A nanobody against the helical face of a SiaC family protein, one mutant at a time

The surface covered here is mostly helical: greasy leucines, isoleucine and valine, interrupted by acidic and small polar residues, with a short loop at one edge. It belongs to a SiaC family regulatory phosphoprotein domain-containing protein from Bacteroidota, and the binder is a nanobody. Every structure and every verdict below comes from computation; nothing has been tested at the bench.

Target sequence: MSKFLLLESKNSPRICFDPNNNDFEISGRSFPENAERFYEGALDWINNYTAESDSKIEVNFMLQYVSSSSVICVLQILKAFEDLKGRGGDVSIHWKHQSDDEDILATGEDLASLTNLDFEYSTF
Starting nanobody: QVQLVESGGGLVQPGGSLRLSCAASGFILSKYATSWVRQAPGEGFEWVSSILSLGDKVDGDSAKGRFTTSRDDAKNTLYLQMSNLQPEDTGVYYCATKRRDRGRRVGKSWGQGTQVTVSS

Computed backbone of the complex, before any changes:
């Protein structure tokens, strides 16, 4: 399956889902005018992706800002990866936050509590 | 002693309204995401809505436009205001939390549930 790539903009994060290089990342600032429309392609990609047997996927979130409407979409992204895990992938989340950003950390903890995915946390 | 206690359920006619409460004790509700979950007779659990620690609200498809989740931090209580109820909304409603502290799971809590029955 081809990789999914959106380049970062002023109000939208970079999204890369590249199974051939095991590179799964969402990074930057997320406050797009229409979050549902922005994340639609990423969600469609995950929902159509078939993981290979014994694949191990670590999805890296490195967000500097996330609007309330984006939080809803990020939860949908996480639930899509949870469904992928149920289809046979080994999927985990690496939630990164700036060291002084307690709100992004709290958001990561909240989102983790709404899924069955394993989260690891670090700073950047 | 962590405890969640749901209340406010009952029998209501189609189109009616109910307000559910979930009183929390033994932990600070606003430190964690808390969810409303329901189970219809003979069905699995369905996520209804959540409120995150910072106040962001996330609704499931069944809740959109009809149900409003809120939290009263002073009373340590979660609410679900339900309107335009239909027979398909019949079930037991639970509040639930999976609490984490510094990345570690520290507990899971569910209340005993409160019955909502929508019938003419």
């Amino acid at each position: 399956m081809s990789k999914f790539l959106l380049l970062e903009s002023k109000n939208s994060p970079r999204i890369c889902f590249d199974p051939n290089n095991n590179d799964f990342e969402i990074s930057g600032r997320s406050f797009p005018e229409n979050a549902e429309r922005f994340y639609e392609g990423a969600l469609d990609w995950i929902n159509n992706y078939t993981a290979e047997s014994d694949s191990k996927i670590e999805v890296n979130f490195m967000l500097q800002y996330v609007s309330s409407s984006s939080v809803i979409c990020v939860l949908q992204i996480l639930k899509a990866f949870e469904d992928l895990k149920g289809r046979g992938g080994d999927v985990s989340i690496h939630w990164k936050h700036q060291s002084d950003d307690e709100d992004i950390l709290a958001t990561g903890e909240d989102l983790a509590s709404l899924t069955n995915l394993d989260f690891e946390y670090s700073t950047f | 002693q962590v405890q969640l206690v749901e209340s406010g359920g009952g029998l209501v006619q189609p189109g009616g309204s109910l307000r559910l409460s979930c009183a929390a004790s033994g932990f600070i509700l606003s430190k964690y995401a808390t969810s409303w979950v329901r189970q219809a007779p003979g069905e699995g659990f369905e996520w209804v809505s959540s409120i995150l620690s910072l106040g962001d609200k996330v609704d499931g498809d069944s809740a959109k436009g009809r149900f409003t989740t809120s939290r009263d931090d002073a009373k340590n209580t979660l609410y679900l205001q339900m309107s335009n109820l239909q027979p398909e909304d019949t079930g037991v409603y639970y509040c639930a939390t999976k609490r984490r502290d510094r990345g570690r799971r520290v507990g899971k809590s569910w209340g005993q549930g409160t019955q909502v029955t929508v019938s003419s």

In the starting model, the nanobody's CDR2 lies over the greasy part. Its Leu54 packs on target Asp103 and Ala106, Val58 on Ile72 and Leu75, and Ser50 on Leu114, while Asp56 hydrogen-bonds to Ser68. Ser53 bonds to target Asp110 through both backbone and side chain, and the backbone of Ala33 in CDR1 reaches the same aspartate. In CDR3, the Lys98 side chain bonds to the backbone of Ser113 and Thr115 and to Asn116, Arg100 packs on Ala112 and Ser113, and the backbone of Gly103 bonds to Glu109. Each mutant below was built on the running best, which at first is this design.

The first mutant, p.Leu52Phe + p.Ser53Thr, changed two neighbors in CDR2. The calculation scored it level with the start, so the running best did not change. Leu52 had packed only on target Asp110; Phe52 also reached Val71, Leu111 and Leu114. Thr53 kept both bonds to Asp110. Arg100, however, lost its packing on Ala112 and Ser113, which may have offset the gain.

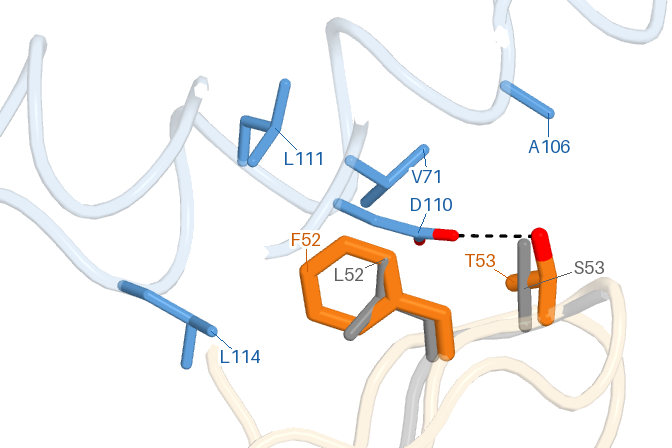
Close-up of p.Leu52Phe + p.Ser53Thr, with the old side chains in gray, the new ones in orange and target residues Val71, Ala106, Asp110, Leu111 and Leu114 in blue. The close-ups each come from a single predicted structure, whose polar contacts are dashed; some don't hold up in repeat predictions, and the text doesn't count them.

Next came p.Leu52Phe + p.Lys98Arg + p.Val106Leu, one substitution in CDR2 and two in CDR3. This mutant is favored by the calculation and became the running best. Phe52 packed on target Val71, Leu75, Asp110, Leu111 and Leu114, where Leu52 had met only Asp110. Arg98 kept every bond Lys98 had made, and residue 106 had no steady contact before or after. The larger aromatic surface on a greasy patch probably helped, though the three changes were not separated.

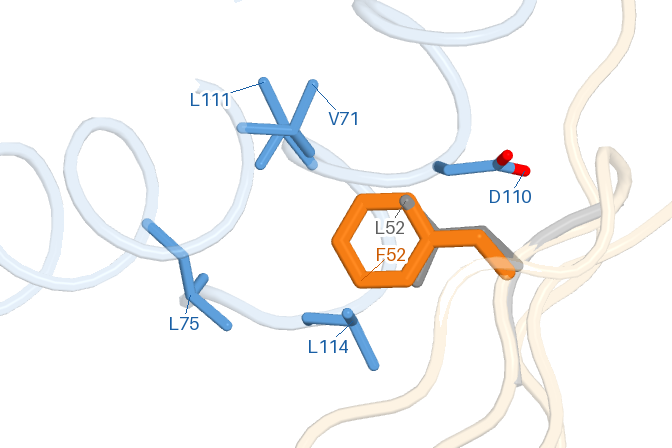
Close-up of p.Leu52Phe beside target residues Val71, Leu75, Asp110, Leu111 and Leu114.

The mutant p.Ala33Val + p.Lys57Pro + p.Arg102Pro touched all three CDRs. Its predicted effect is strongly negative, and the running best stayed. Ala33 had packed on Asp110 and Leu114 and bonded to Asp110 through its backbone; Lys57 had only brushed Ile72; Arg102 had packed on Leu105, with a backbone bond to Glu109. The model could not place the mutant reliably, so new contacts cannot explain the drop. Two prolines, which stiffen a loop and cannot donate a backbone hydrogen bond, may be part of it.

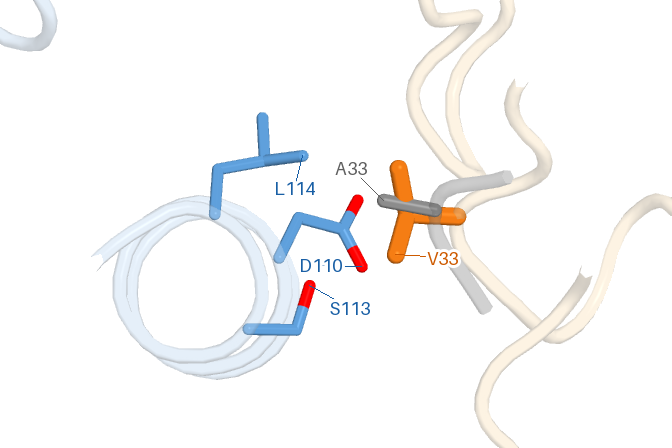
Close-up of p.Ala33Val near target residues Asp110, Ser113 and Leu114.

With p.Thr34Met + p.Asp56Ile, one substitution fell in CDR1 and one in CDR2. The mutant is expected to be a stronger binder, and it replaced the running best. Asp56 had bonded to and packed on target Ser68; Ile56 gave up the bond but packed on both Ser68 and Val71. A greasy side chain plausibly suits this neighborhood better than a charged one. Residue 34 had no steady target contact in either version, so its share is unknown.

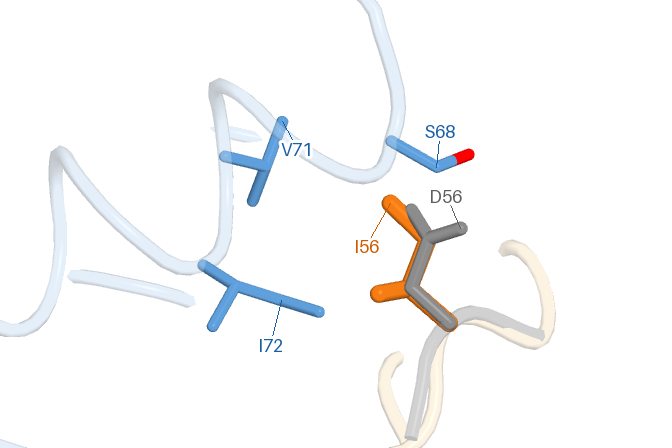
Close-up of p.Asp56Ile with target residues Ser68, Val71 and Ile72.

Two CDR3 arginines changed in p.Arg100Lys + p.Arg102His. The calculation disfavored the pair, and it was not carried forward. Arg100 had packed on target Ala112 and Ser113, whereas Lys100 made only light contact with Glu109 and Ala112. His102 kept the backbone bond to Glu109 and added packing on Leu105. The weaker hold at position 100 is the likelier cause, since position 102 lost nothing visible.

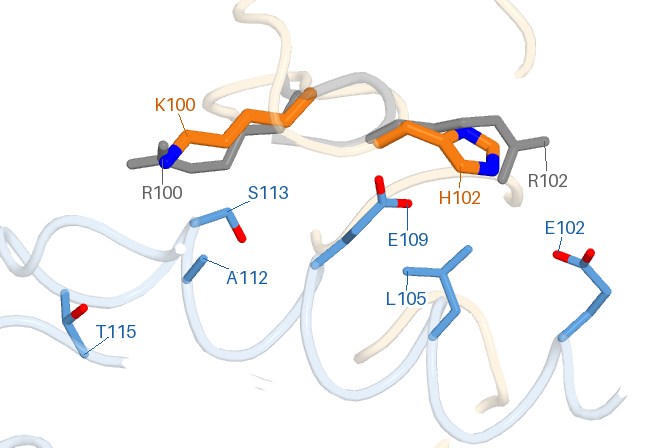
Close-up of p.Arg100Lys + p.Arg102His around target residues Glu102, Leu105, Glu109, Ala112, Ser113 and Thr115.

CDR2 changed again in p.Ser50Tyr + p.Leu54Phe. This mutant is predicted to bind far more weakly, and the running best held. Tyr50 kept the serine's packing on Leu114 and added Leu75, but Phe54 lost the packing Leu54 had on Asp103 and only skimmed Val71, Thr107 and Asp110. Nearby, Ile56 exchanged Val71 for Ile72, and Val58 lost Leu75. Two bulkier rings may have crowded the loop, although the model does not say which mattered more.

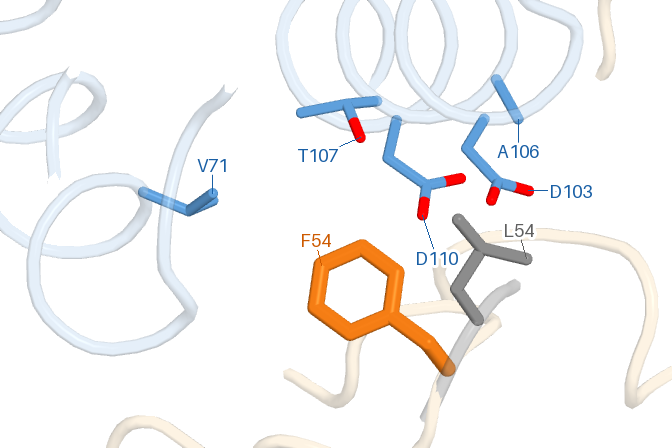
Close-up of p.Leu54Phe with target residues Val71, Asp103, Ala106, Thr107 and Asp110.

The mutant p.Ser50Asn + p.Phe52Trp + p.Arg100Gly combined two CDR2 substitutions with one in CDR3. The predicted effect is negative by a wide margin, so the running best stayed. At stake were Ser50's packing on Leu114, Phe52's broad contact with Val71, Asp110, Leu111 and Leu114, and Arg100's packing on Ala112 and Ser113. No dependable pose came back. Glycine has no side chain to replace the arginine's contacts, but the other two changes may matter as much.

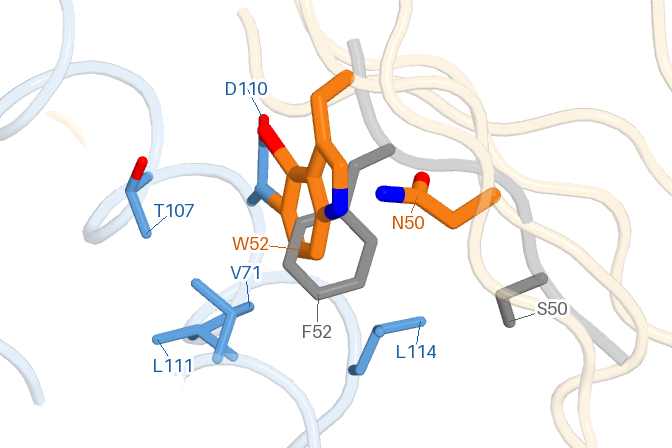
Close-up of p.Ser50Asn + p.Phe52Trp with target residues Val71, Thr107, Asp110, Leu111 and Leu114.

In p.Tyr32Asn + p.Arg100Glu + p.Arg105Lys, one substitution sat in CDR1 and two in CDR3. It is expected to be a weaker binder than the running best, which was retained. Residue 32 grazed target Asp110 either way. Glu100 had only light contact with Glu109, Ala112, Ser113 and Tyr121, and Lys105 lost the salt bridge Arg105 had formed with Asp118. Placing a negative charge near Glu109 is a plausible penalty.

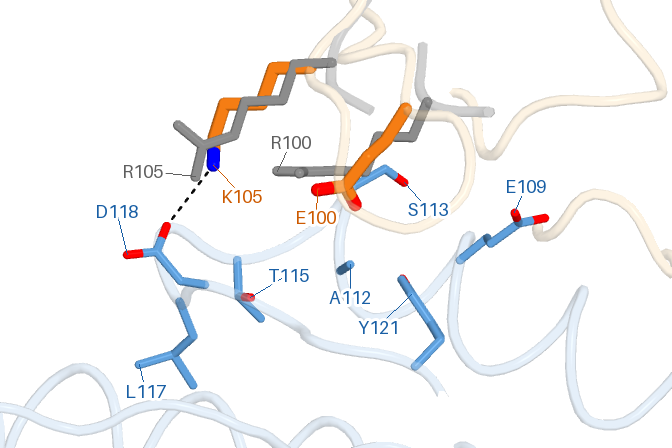
Close-up of p.Arg100Glu + p.Arg105Lys with target residues Glu109, Ala112, Ser113, Thr115, Leu117, Asp118 and Tyr121.

The pair p.Arg102Val + p.Arg105Lys stayed within CDR3. The calculation disfavors it, and the running best was unchanged. Val102 kept the backbone bond to target Glu109 and packed on Leu105, but the salt bridge from residue 105 to Asp118 was gone, and Arg100 no longer packed on Ser113. Less positive charge beside an acidic stretch may account for the result.

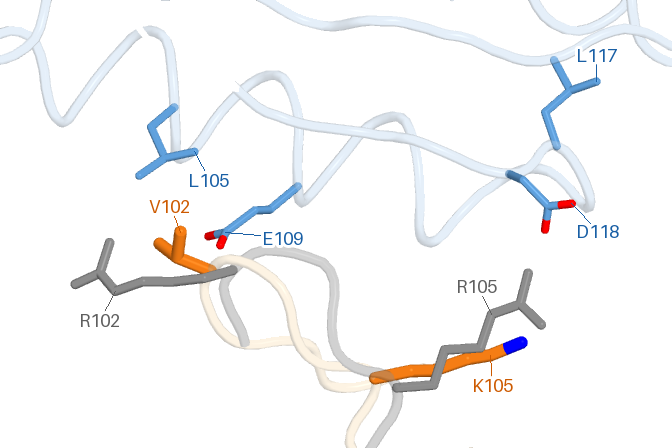
Close-up of p.Arg102Val + p.Arg105Lys with target residues Leu105, Glu109, Leu117 and Asp118.

Two tryptophans entered with p.Tyr32Trp + p.Arg100Trp, in CDR1 and CDR3. The predicted effect is negative, and the mutant was set aside. Trp32 brushed target Asp110 much as Tyr32 had. Trp100 packed on Ser113 but not on Ala112, which Arg100 had also covered. A large aromatic ring seems a poor stand-in for the arginine here, though the two changes came together.

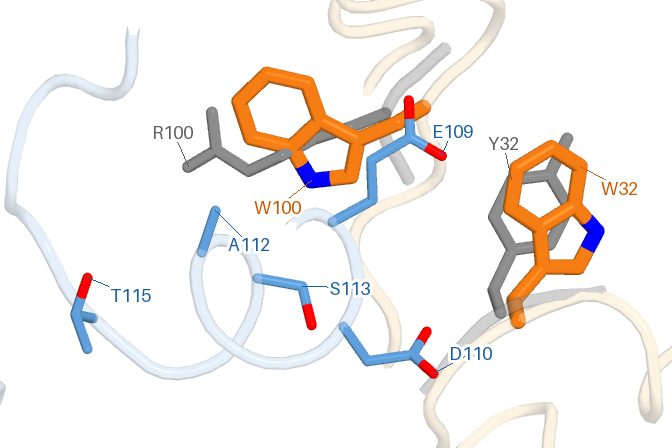
Close-up of p.Tyr32Trp + p.Arg100Trp with target residues Glu109, Asp110, Ala112, Ser113 and Thr115.

The substitutions in p.Ser50Arg + p.Ser53Val both fell in CDR2. The calculation ranked this mutant far below the running best, which stayed in place. Ser50 had packed on target Leu114, and Ser53 had bonded to Asp110 through backbone and side chain. The mutant's pose was too uncertain to read. Valine cannot make a side-chain hydrogen bond, and a long charged arginine is an awkward partner for a leucine; either could contribute.

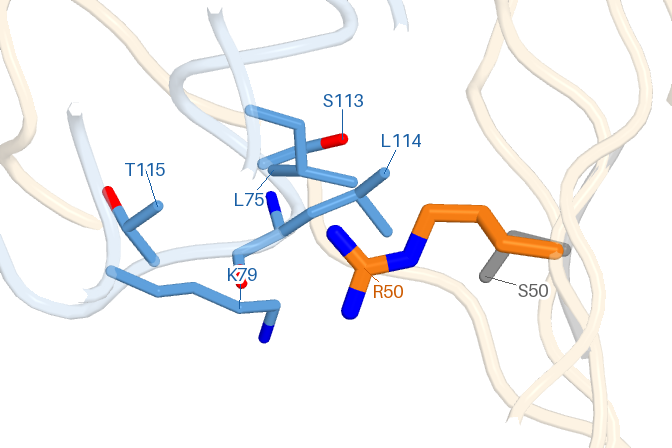
Close-up of p.Ser50Arg laid onto the earlier design's pose, with target residues Leu75, Lys79, Ser113, Leu114 and Thr115.

In p.Ser53Thr + p.Arg100Lys + p.Gly107Glu, one CDR2 substitution joined two in CDR3. It is predicted to be a weaker binder, and the running best remained. Thr53 kept both bonds to target Asp110 and packed on it as well. Lys100 moved from Ala112 and Ser113 to Glu109, and residue 107 had no steady contact before or after. The backbone bonds of Ala33 to Asp110, and of Arg102 and Gly103 to Glu109, all disappeared. That loss fits the result, but its trigger is unclear.

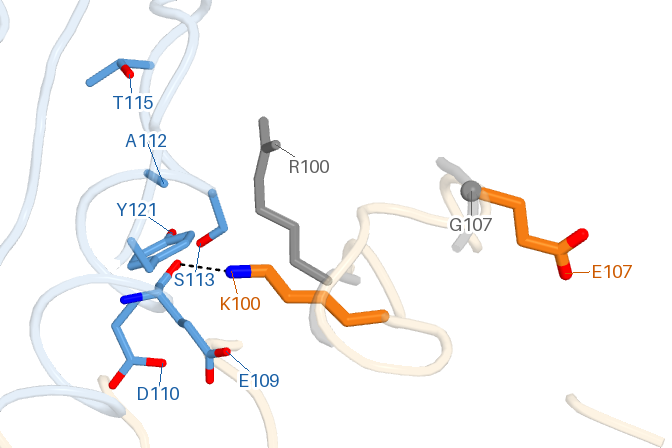
Close-up of p.Arg100Lys + p.Gly107Glu with target residues Glu109, Asp110, Ala112, Ser113, Thr115 and Tyr121.

The mutant p.Ala33His + p.Ser50Asn + p.Ser53Gln altered CDR1 and CDR2. The calculation disfavored it strongly, and it was not kept. On paper it gained contacts: His33 packed on target Asp110 and Leu114 and bonded to Ser113, while Gln53 kept both Asp110 bonds. But the backbone bond from residue 33 to Asp110 was lost, and Arg98 gave up its bonds to Thr115 and Asn116. Larger side chains in CDR1 and CDR2 may have shifted the fit.

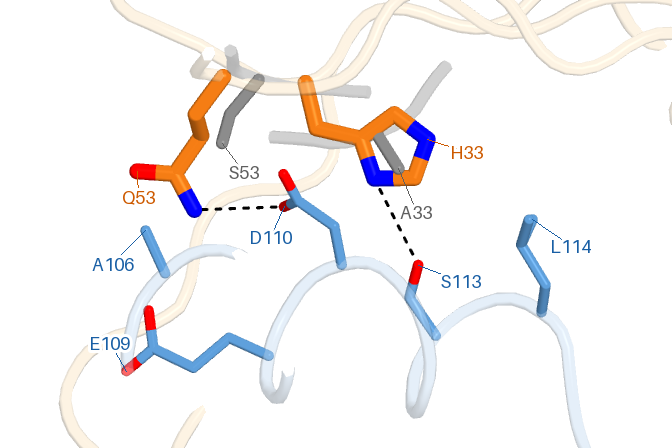
Close-up of p.Ala33His + p.Ser53Gln with target residues Ala106, Glu109, Asp110, Ser113 and Leu114.

All three substitutions in p.Tyr32Ser + p.Ala33Leu + p.Ser35Asp were in CDR1. A much weaker binder is expected, and the running best stood. Leu33 packed on target Asp110 and Leu114 but lost the alanine's backbone bond to Asp110. Ser32 no longer touched the target, and Asp35 sat lightly against Leu114, a poor neighbor for a charge. Arg98 again lost Thr115 and Asn116.

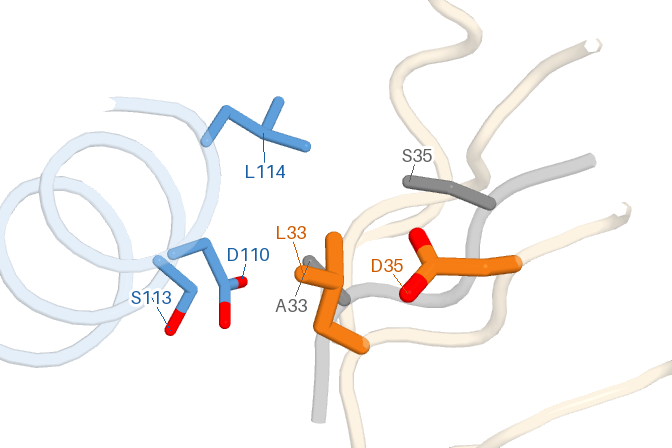
Close-up of p.Ala33Leu + p.Ser35Asp with target residues Asp110, Ser113 and Leu114.

With p.Ala33Gly + p.Arg100Lys, CDR1 and CDR3 each lost some side chain. The predicted effect is strongly negative, so nothing was carried forward. Gly33 kept the backbone bond to target Asp110 but not the packing, and Lys100 merely grazed Glu109. Arg98 lost Thr115 and Asn116, and Arg102 its backbone bond to Glu109. Two smaller side chains probably left the interface looser.

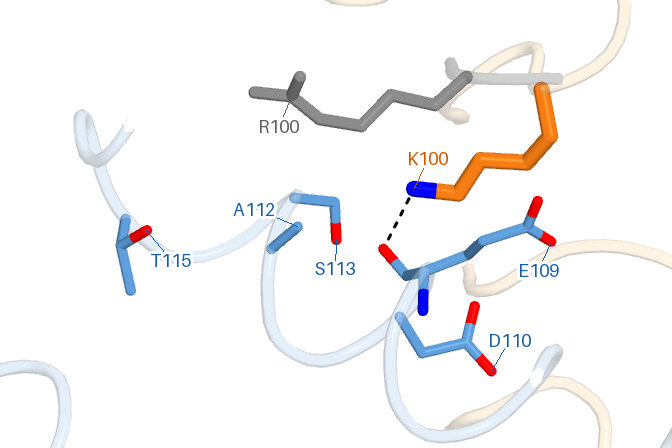
Close-up of p.Arg100Lys with target residues Glu109, Asp110, Ala112, Ser113 and Thr115.

The mutant p.Phe52Leu + p.Leu54Ser + p.Arg102Glu returned residue 52 to its original leucine. The calculation disfavors it, and the running best stayed. Leu52 packed on target Asp110 alone, giving up Val71, Leu111 and Leu114, and Ser54 lost the packing on Asp103. Glu102 kept its backbone bond to Glu109 and packed on Leu105. The shrunken greasy surface in CDR2 is a reasonable explanation, with the added negative charge a possible second.

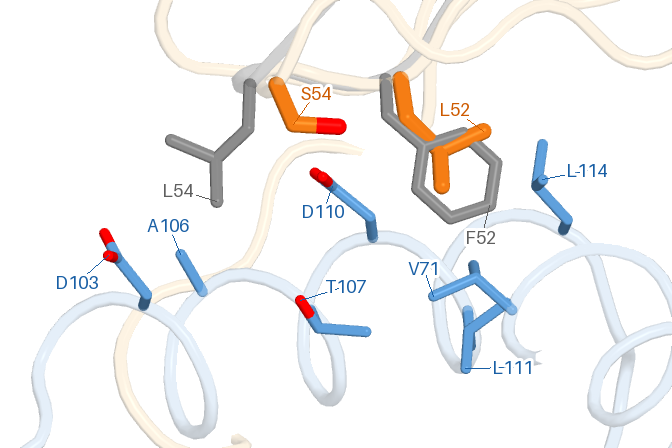
Close-up of p.Phe52Leu + p.Leu54Ser with target residues Val71, Asp103, Ala106, Thr107, Asp110, Leu111 and Leu114.

The next mutant, p.Lys57Val + p.Val58Ala + p.Arg105Lys, paired two CDR2 substitutions with one in CDR3. It is favored by the calculation and became the running best. Val57 touched target Ile72 as lightly as Lys57 had. Ala58 packed on Ile72 instead of Leu75, while framework Trp47 now packed on Leu75 and Lys79, and Ala33 regained Leu114. The smaller residue at 58 may have made room for the tryptophan. The salt bridge to Asp118 was lost again, evidently without sinking the design.

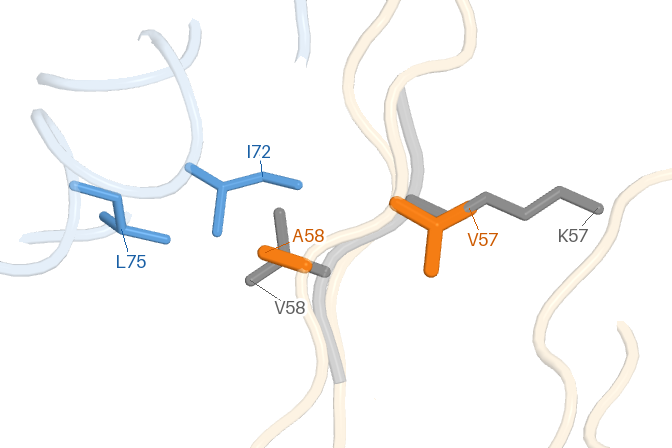
Close-up of p.Lys57Val + p.Val58Ala with target residues Ile72 and Leu75.

Last came p.Ala33Thr + p.Phe52Tyr + p.Arg98Lys, with one substitution in each CDR. The mutant is expected to be a far weaker binder, and the running best stayed. The residues replaced had been busy: Ala33 on Asp110 and Leu114, Phe52 on five target residues, and Arg98 bonded to Ser113, Thr115 and Asn116. No trustworthy pose emerged, so the contacts leave the result unexplained. Tyrosine does add a polar group where phenylalanine met mostly greasy residues.

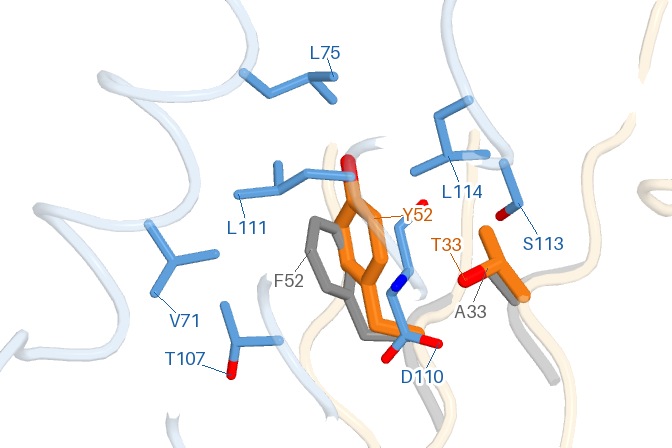
Close-up of p.Ala33Thr + p.Phe52Tyr laid onto the earlier design's pose, with target residues Val71, Leu75, Thr107, Asp110, Leu111, Ser113 and Leu114.

The overall best is therefore the mutant with p.Lys57Val + p.Val58Ala + p.Arg105Lys, which also carries p.Thr34Met, p.Leu52Phe, p.Asp56Ile, p.Lys98Arg and p.Val106Leu. The calculation places it far ahead of the start.

Final nanobody: QVQLVESGGGLVQPGGSLRLSCAASGFILSKYAMSWVRQAPGEGFEWVSSIFSLGIVADGDSAKGRFTTSRDDAKNTLYLQMSNLQPEDTGVYYCATRRRDRGRKLGKSWGQGTQVTVSS

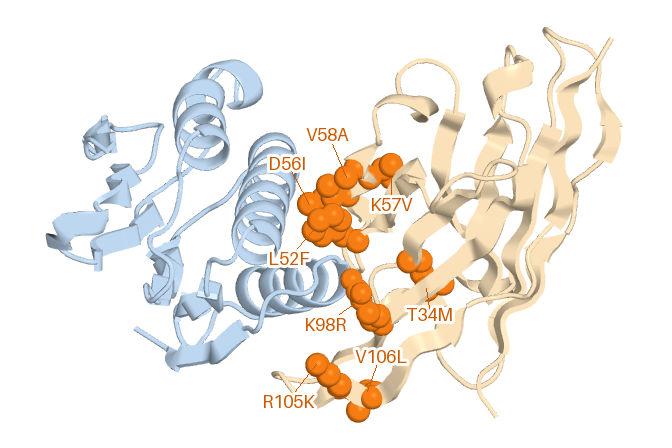
The whole final complex, with the target in pale blue, the binder in pale orange and the side chains that differ from the start as orange spheres.

What do the predictions favor on this target? Above all, a greasy CDR2 over the helices. Phenylalanine at 52 covers Val71, Leu75, Leu111 and Leu114, and every mutant that replaced it with leucine, tryptophan or tyrosine fell back, always alongside other changes. Isoleucine at 56 suits Ser68, Val71 and Ile72, and alanine at 58 goes with good packing by Trp47. Leucine at 54 is worth keeping: neither phenylalanine nor serine held its contact with Asp103.

Small residues seem to belong at 33 and 50. Alanine at 33 was never improved upon, whether by glycine or by something larger, and the bulkier or more polar replacements for Ser50 all came in mutants that did badly. At 53, a small side chain with a hydroxyl serves Asp110 well; threonine kept the bonds, though no mutant carrying it moved ahead.

In CDR3, a long, positively charged side chain at 98 reaches Ser113, Thr115 and Asn116. Arginine is in the final design, but lysine made the same bonds at the start, so the preference between them is unproven. Arginine at 100 looks important, since lysine, glycine, glutamate and tryptophan all appeared in disfavored mutants. Arginine at 102 is the cautious choice, although its bond to Glu109 comes from the backbone and survived several substitutions. At 105, lysine is acceptable in the right company, despite losing the salt bridge to Asp118.

The things to avoid are extra negative charge near Glu109, bulk at 33 or 50, and proline in these loops, the last resting on a single mutant. One blemish remains in the final design: the binder's Asp101 lies close to Glu109, a like charge that no mutant here addressed.